# Editing a minibinder against a Micrococcales PKD domain-containing protein

The target was a PKD domain-containing protein from Micrococcales, possibly a single domain of it.

Target sequence: MGTTCFPELVPGRPVLGMGLILAAFHNTAFAKPTVHMQPEGNVTLVTLATYFEATWPTAGYQPDEVDTVTLMGSQVRIRPTNQGYTYFFGDGTSEGPTPSPGGTYPNGDITHTYPMAGTYNSHIDITYGGEFSVGGGPWLPIDDTVSIPGQPQTVTVRTAKARLVTR

Starting binder, 83 residues: DEFGDVKQVTVMLNYNGNLLVRLLRKDGKVLEFEVSANEIEEIYVDGVRIYVKKEKDGDTEKYIFRMKSEDSDKEKRLEIDIR

Predicted starting complex, target first:
């Protein structure tokens, strides 16, 4: 089934093929980033640029973190790579794919101005690539990707109406 | 007419979530101030004394500003509804 053998397999051991590597990659517990917004408190106004930034939980494997598994008796290390973010603003619009993790006021580059008041759910998709190493060998690319949706955050968009009264 | 006629009112939120109010006067001067979470607040900016009262009416937050320049007995009133 898997005709590609990884180098330096021990005689008498089962053959480790790319099918098992790809399955392990897809089963990786990838970290799910969430979005941090400014203004702080997840409330913004119609017409006001809201800043978005990717933030990372402790759980799961982030880009460049190493997951080690045993496949057919061999130690295999899998290292996710960041292939880009897509920011979904919850109003049907998005920005990305982009390598940018966003930022905060005033220099953050991922911003959105909501045209209508309402309650929206914003989230980030990350596309993970990967690399693998068998038995401490060189890192080799995984020719596949996995897109992971992050945890959503609620954005409350309000309107402001100002009236100046001269007495 | 030291406080002057207001040409434009801009309502924003600062990065910390507080209300930020900017008044552009007809003379080109800008009066800008941030409003805290307190129900009643007094702010002094550029010779203008601003009394702020915050009221909640259902889902609407109302901000009532009474503004008086030190050079005038006249008071201007600004109302901002956040809905």
């Amino acid at each position: 089934m898997g005709t590609t053998c990884f180098p330096e397999l021990v005689p008498g051991r089962p053959v480790l093929g790319m099918g098992l590597i790809l399955a392990a990659f897809h089963n990786t517990a990838f970290a799910k980033p969430t979005v941090h917004m400014q203004p702080e408190g997840n409330v913004t106004l119609v017409t006001l640029a809201t800043y978005f930034e990717a933030t990372w939980p402790t759980a799961g494997y982030q880009p460049d973190e190493v997951d080690t598994v045993t496949l057919m008796g061999s130690q295999v290390r899998i290292r996710p790579t960041n292939q880009g973010y897509t920011y979904f603003f919850g109003d049907g619009t998005s920005e990305g794919p982009t390598p940018s993790p966003g930022g905060t006021y005033p220099n953050g580059d991922i911003t959105h101005t909501y045209p209508m008041a309402g309650t929206y759910n914003s989230h980030i998709d990350i596309t993970y690539g990967g690399e693998f190493s068998v038995g401490g060998g060189p890192w080799l690319p995984i020719d596949d990707t996995v897109s992971i949706p992050g945890q959503p955050q609620t954005v409350t968009v309000r309107t402001a109406k100002a009236r100046l009264v001269t007495r | 007419d030291e406080f002057g006629d207001v040409k434009q009112v801009t309502v924003m939120l600062n990065y910390n979530g507080n209300l930020l109010v900017r008044l552009l006067r007809k003379d080109g001067k800008v009066l800008e101030f941030e409003v805290s979470a307190n129900e009643i607040e007094e702010i002094y900016v550029d010779g203008v004394r601003i009394y702020v009262k915050k009221e909640k009416d259902g889902d609407t937050e109302k901000y009532i500003f009474r503004m008086k320049s030190e050079d005038s007995d006249k008071e201007k009133r600004l109302e901002i509804d956040i809905r």

All structures and binding outcomes here were computed, not measured.

The site centred on the target's strand from Arg158 to Val165, alongside a patch formed by Pro39, Thr44, Leu45 and Leu48. The binder's last strand, Arg77 to Arg83, paired with that target strand through backbone hydrogen bonds, while its Leu13 rested on the patch.

## Glu61Ala and Ile80Pro

With alanine in place of Glu61 and proline in place of Ile80, predicted binding was severely impaired. No reliable complex emerged. Glu61 had formed a salt bridge with target Arg158, and Ile80 had packed against target Ala162. Alanine lacks the charge and proline tends to disrupt strands, so either could have been responsible.

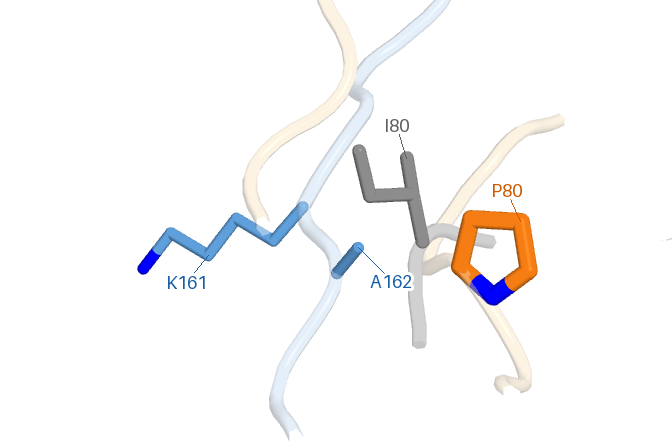
Proline (orange) in place of Ile80 (gray), with target Lys161 and Ala162 (blue). The close-ups each come from a single predicted structure, whose polar contacts are dashed; the text goes by what most predictions agree on, which may be fewer bonds.

## Arg77Phe and Arg83Ser

Phenylalanine in place of Arg77 and serine in place of Arg83 left predicted affinity about level with the running best. Phe77 replaced a like-charge encounter with target Arg167 by packing against it, and Ser83 added a hydrogen bond to target Thr159. Both kept their backbone pairing, which perhaps mattered more than the side chains.

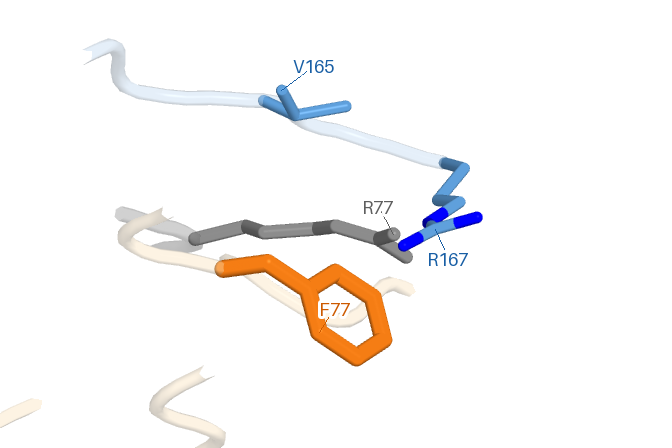
Phenylalanine in place of Arg77, with target Val165 and Arg167.

## Tyr15Phe and Lys76Tyr

The mutant bearing phenylalanine in place of Tyr15 and tyrosine in place of Lys76 was predicted to hold about as well as the running best. Phe15 kept the backbone bond to target Glu40 and the packing on Tyr105, and added Gln38, so the hydroxyl seemed dispensable. Tyr76 settled against target Thr166 without evident benefit.

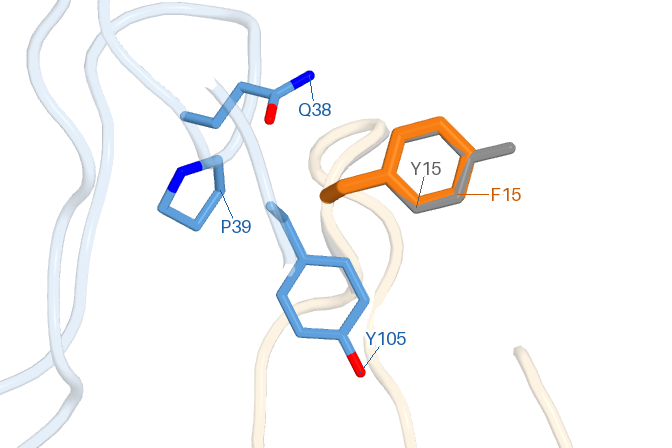
Phenylalanine in place of Tyr15, with target Gln38, Pro39 and Tyr105.

## Asn14Tyr, Asp59Ser and Glu79Arg

Following tyrosine in place of Asn14, serine in place of Asp59 and arginine in place of Glu79, modelled binding fell sharply. No credible pose remained. Asn14 had only grazed target Pro39, whereas Asp59 had hydrogen-bonded to target Arg158 and Glu79 had salt-bridged to Arg163. Charge reversal opposite that arginine was a plausible but unisolated cause.

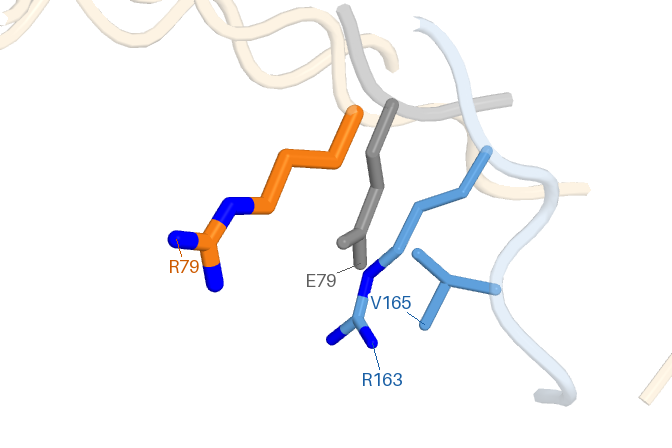
Arginine in place of Glu79, with target Arg163 and Val165.

## Val11His and Tyr15Asn

For histidine in place of Val11 and asparagine in place of Tyr15, the prediction was much looser binding. The complex could not be placed with confidence. Histidine may have been too bulky and polar for valine's seat on target Ala160, and asparagine a poor partner for target Tyr105.

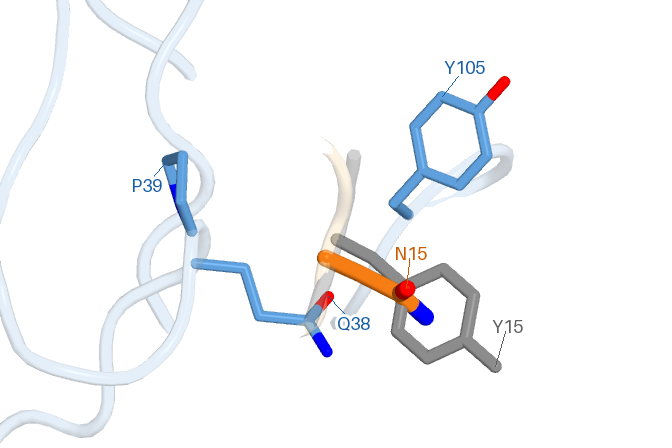
Asparagine in place of Tyr15, with target Gln38, Pro39 and Tyr105.

## Leu13Phe, Lys76Arg and Ile82Thr

The mutant bearing phenylalanine in place of Leu13, arginine in place of Lys76 and threonine in place of Ile82 was predicted to stick far worse than the running best. Phe13 gained target Val43 but lost Leu48, and Arg76 stayed peripheral. Target Arg158 lost its hydrogen bond from position 82 and its salt bridge with Glu61. Binder Tyr15 newly engaged target Pro39, Leu48 and Ala49, suggesting a shifted pose.

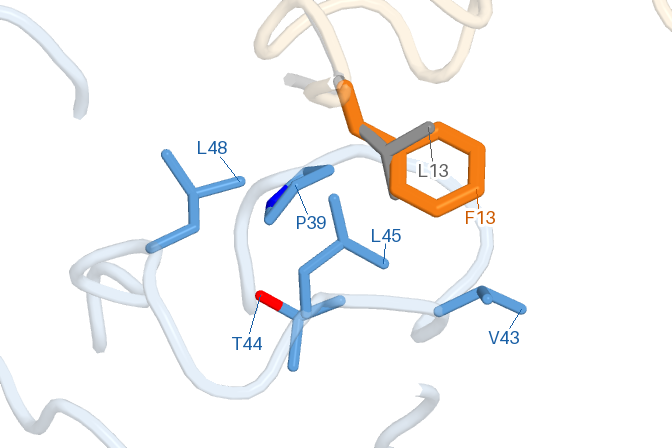
Phenylalanine in place of Leu13, with target Pro39, Val43, Thr44, Leu45 and Leu48.

## Ala37Gly and Lys76Val

With glycine in place of Ala37 and valine in place of Lys76, predicted binding improved, and this mutant became the running best. Position 37 had no steady target contact before or after, and Val76 only brushed target Leu164, though binder Glu79 now packed against target Val165. Valine may have steadied the pairing strand, but the contacts explained little.

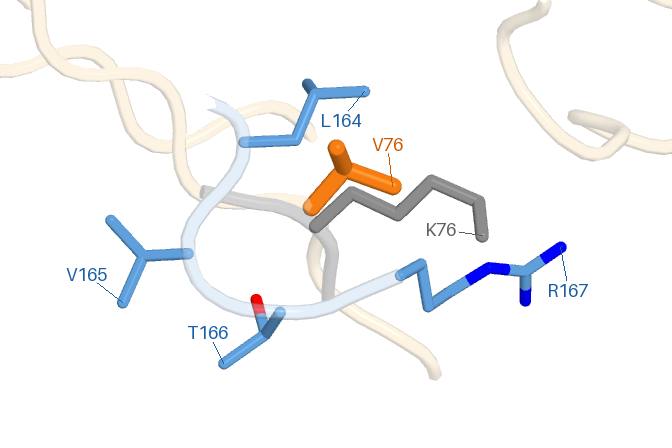
Valine in place of Lys76, with target Leu164, Val165, Thr166 and Arg167.

## Leu13Phe, Glu75Gly and Leu78Val

Phenylalanine in place of Leu13, glycine in place of Glu75 and valine in place of Leu78 gave a much looser predicted complex than the running best. Phe13 again missed target Leu48, and binder Tyr15 made the same new contacts. The shorter Val78 gave up firm packing on target Leu164, while Gly75 merely skimmed Arg167.

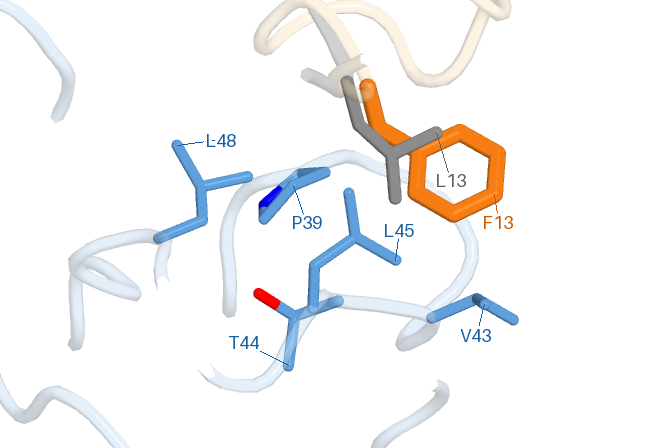
Phenylalanine in place of Leu13, with target Pro39, Val43, Thr44, Leu45 and Leu48.

## Asp5Glu and Leu78Met

The mutant bearing glutamate in place of Asp5 and methionine in place of Leu78 was expected to bind much like the running best, which was retained. Position 5 remained clear of the target. Met78 preserved the packing on target Leu164, presumably because it was long and nonpolar enough to stand in for leucine.

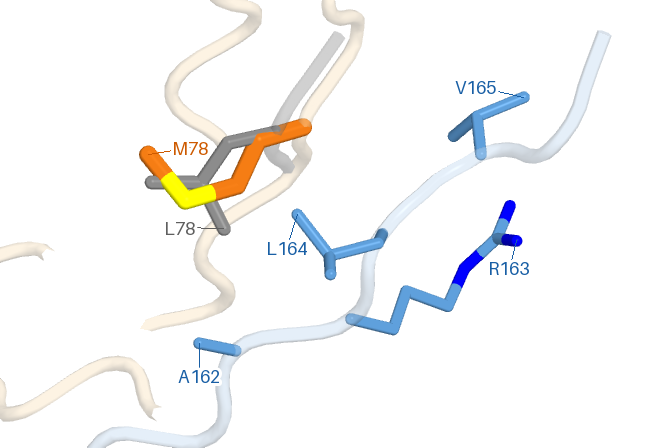
Methionine in place of Leu78, with target Ala162, Arg163, Leu164 and Val165.

## Lys74Arg and Ile82Phe

Following arginine in place of Lys74 and phenylalanine in place of Ile82, computed binding was greatly impaired. Arg74 hardly reached target Arg167. Phe82 kept target Ala160 but traded Arg158 for Leu45. Binder Val9 and Val11 lost their packing on target Ala162 and Ala160, and Asp59 lost its bond to Arg158, as though the ring had wedged the surfaces apart.

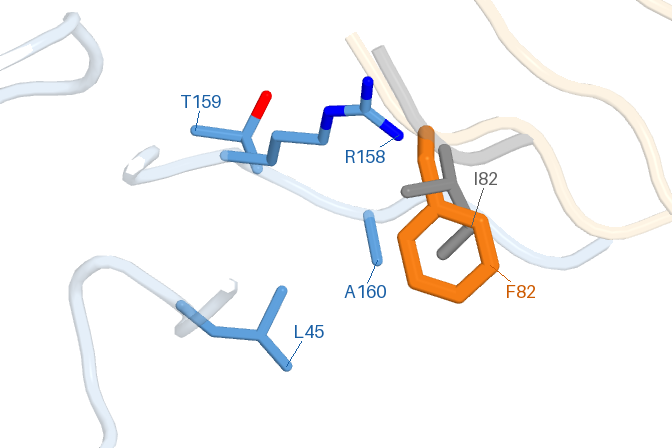
Phenylalanine in place of Ile82, with target Leu45, Arg158, Thr159 and Ala160.

## Leu13Tyr, Leu78Asn and Ile82Leu

For tyrosine in place of Leu13, asparagine in place of Leu78 and leucine in place of Ile82, predicted affinity was far below the running best. Tyr13, like phenylalanine, missed target Leu48, and polar Asn78 no longer packed on target Leu164. Leu82 kept target Ala160 but let go of Arg158, as did binder Asp59. Any of these losses could have contributed.

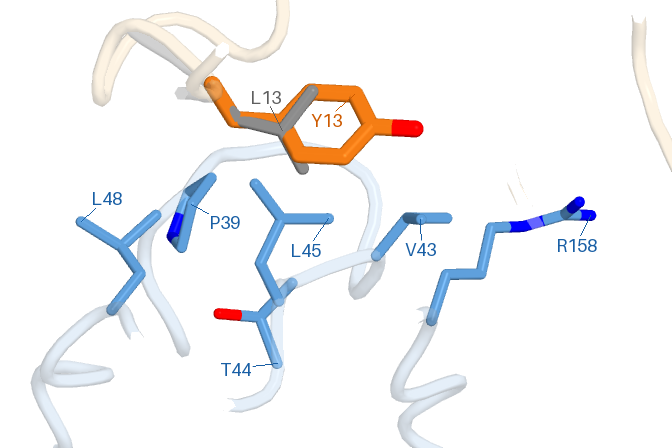
Tyrosine in place of Leu13, with target Pro39, Val43, Thr44, Leu45, Leu48 and Arg158.

## Val11Ile and Asn16His

The mutant bearing isoleucine in place of Val11 and histidine in place of Asn16 was predicted to stick worse than the running best. Ile11 extended its contact from target Ala160 to Lys161 and Ala162, while position 16 still just grazed target Glu40. The extra bulk may have crowded a snug site, though the contacts alone did not show why.

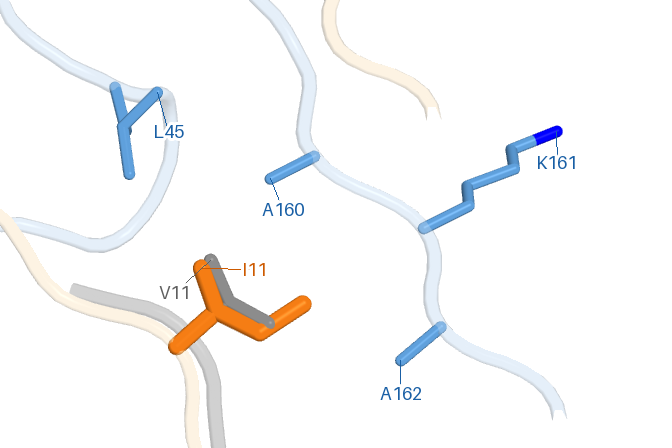
Isoleucine in place of Val11, with target Leu45, Ala160, Lys161 and Ala162.

## Val9Leu and Glu61Ser

With leucine in place of Val9 and serine in place of Glu61, modelled binding dropped steeply. Ser61 lost the salt bridge to target Arg158, and Leu9 kept target Ala162 but exchanged Leu164 for Arg163. Binder Val11 and Leu78 lost their packing, and Ile82 its hydrogen bond to Arg158. The missing charge or the larger side chain could have unseated them.

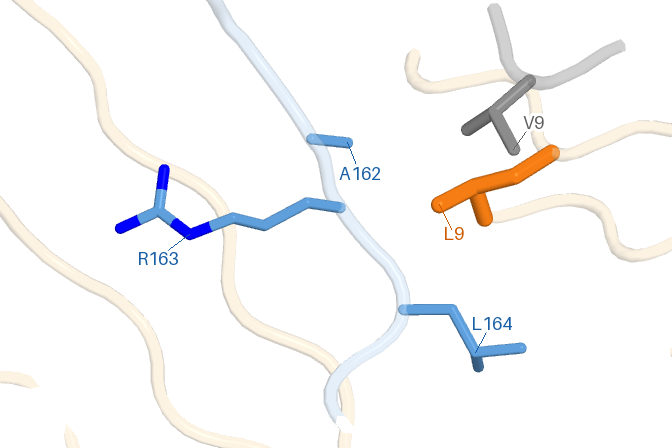
Leucine in place of Val9, with target Ala162, Arg163 and Leu164.

## Tyr15Pro, Asn16Lys and Glu61Asp

Proline in place of Tyr15, lysine in place of Asn16 and aspartate in place of Glu61 gave tighter predicted binding, making this mutant the running best. Pro15 dropped target Gln38 but kept the Glu40 backbone bond and Tyr105 packing. Asp61 retained the salt bridge to target Arg158, and Lys16 only brushed Glu40. Proline may have stiffened the loop, or lysine suited the nearby acid, but no edit was tested alone.

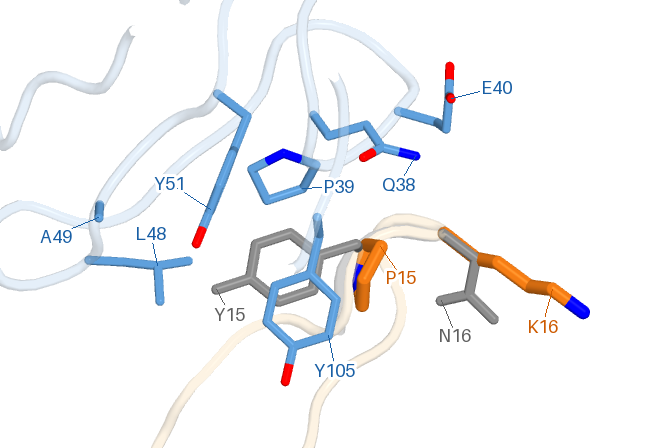
Proline in place of Tyr15 and lysine in place of Asn16, with target residues including Glu40 and Tyr105.

## Glu39Pro and Lys54Tyr

The mutant bearing proline in place of the binder's Glu39 and tyrosine in place of Lys54 was predicted to hold about as well as the running best, and was not adopted. Neither position made steady contact with the target, before or after.

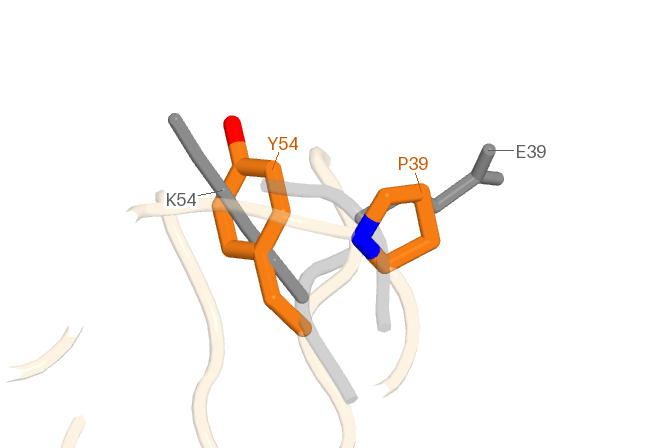
Proline in place of binder Glu39 and tyrosine in place of Lys54, with no target residue close enough to draw.

## The final design

The best design overall carried Pro15, Lys16, Gly37, Asp61 and Val76. It was predicted to bind far better than the start, through a confidently modelled interface.

Final sequence: DEFGDVKQVTVMLNPKGNLLVRLLRKDGKVLEFEVSGNEIEEIYVDGVRIYVKKEKDGDTDKYIFRMKSEDSDKEVRLEIDIR

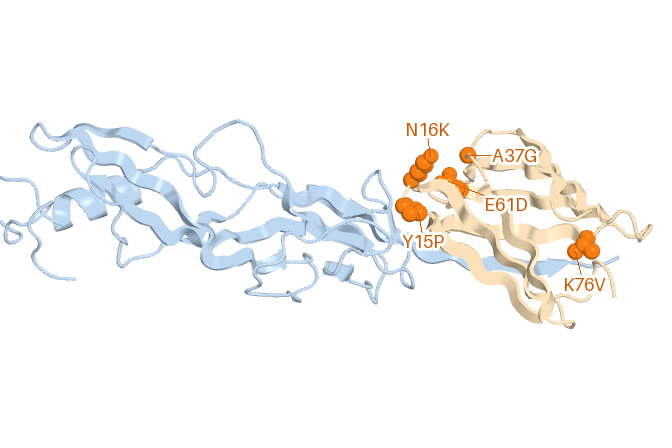
The final complex, with the target pale blue, the binder pale orange and the changed side chains as orange spheres.

## What this target wants

The predictions favored a binder strand, residues 77 to 83, paired backbone to backbone with target Thr159 to Val165, and acids facing the target's arginines: aspartate or glutamate at 61 for Arg158, and Glu79 for Arg163.

They also favored closely fitting aliphatic side chains: Val9 and Ile80 on target Ala162, Val11 and Ile82 on Ala160, leucine or methionine at 78 on Leu164, and Leu13 reaching Leu48. Position 15 accepted tyrosine, phenylalanine or proline against target Tyr105. The predicted gains came from mutants that preserved this core, with edits mostly at its margins.

The changes to avoid, by these predictions, were aromatic rings at 13 or 82, extra bulk at 9 or 11, short or polar residues at 78, proline within the pairing strand, and removal of the acids at 59, 61 or 79. Each was tested alongside other edits, so its individual cost remained an inference.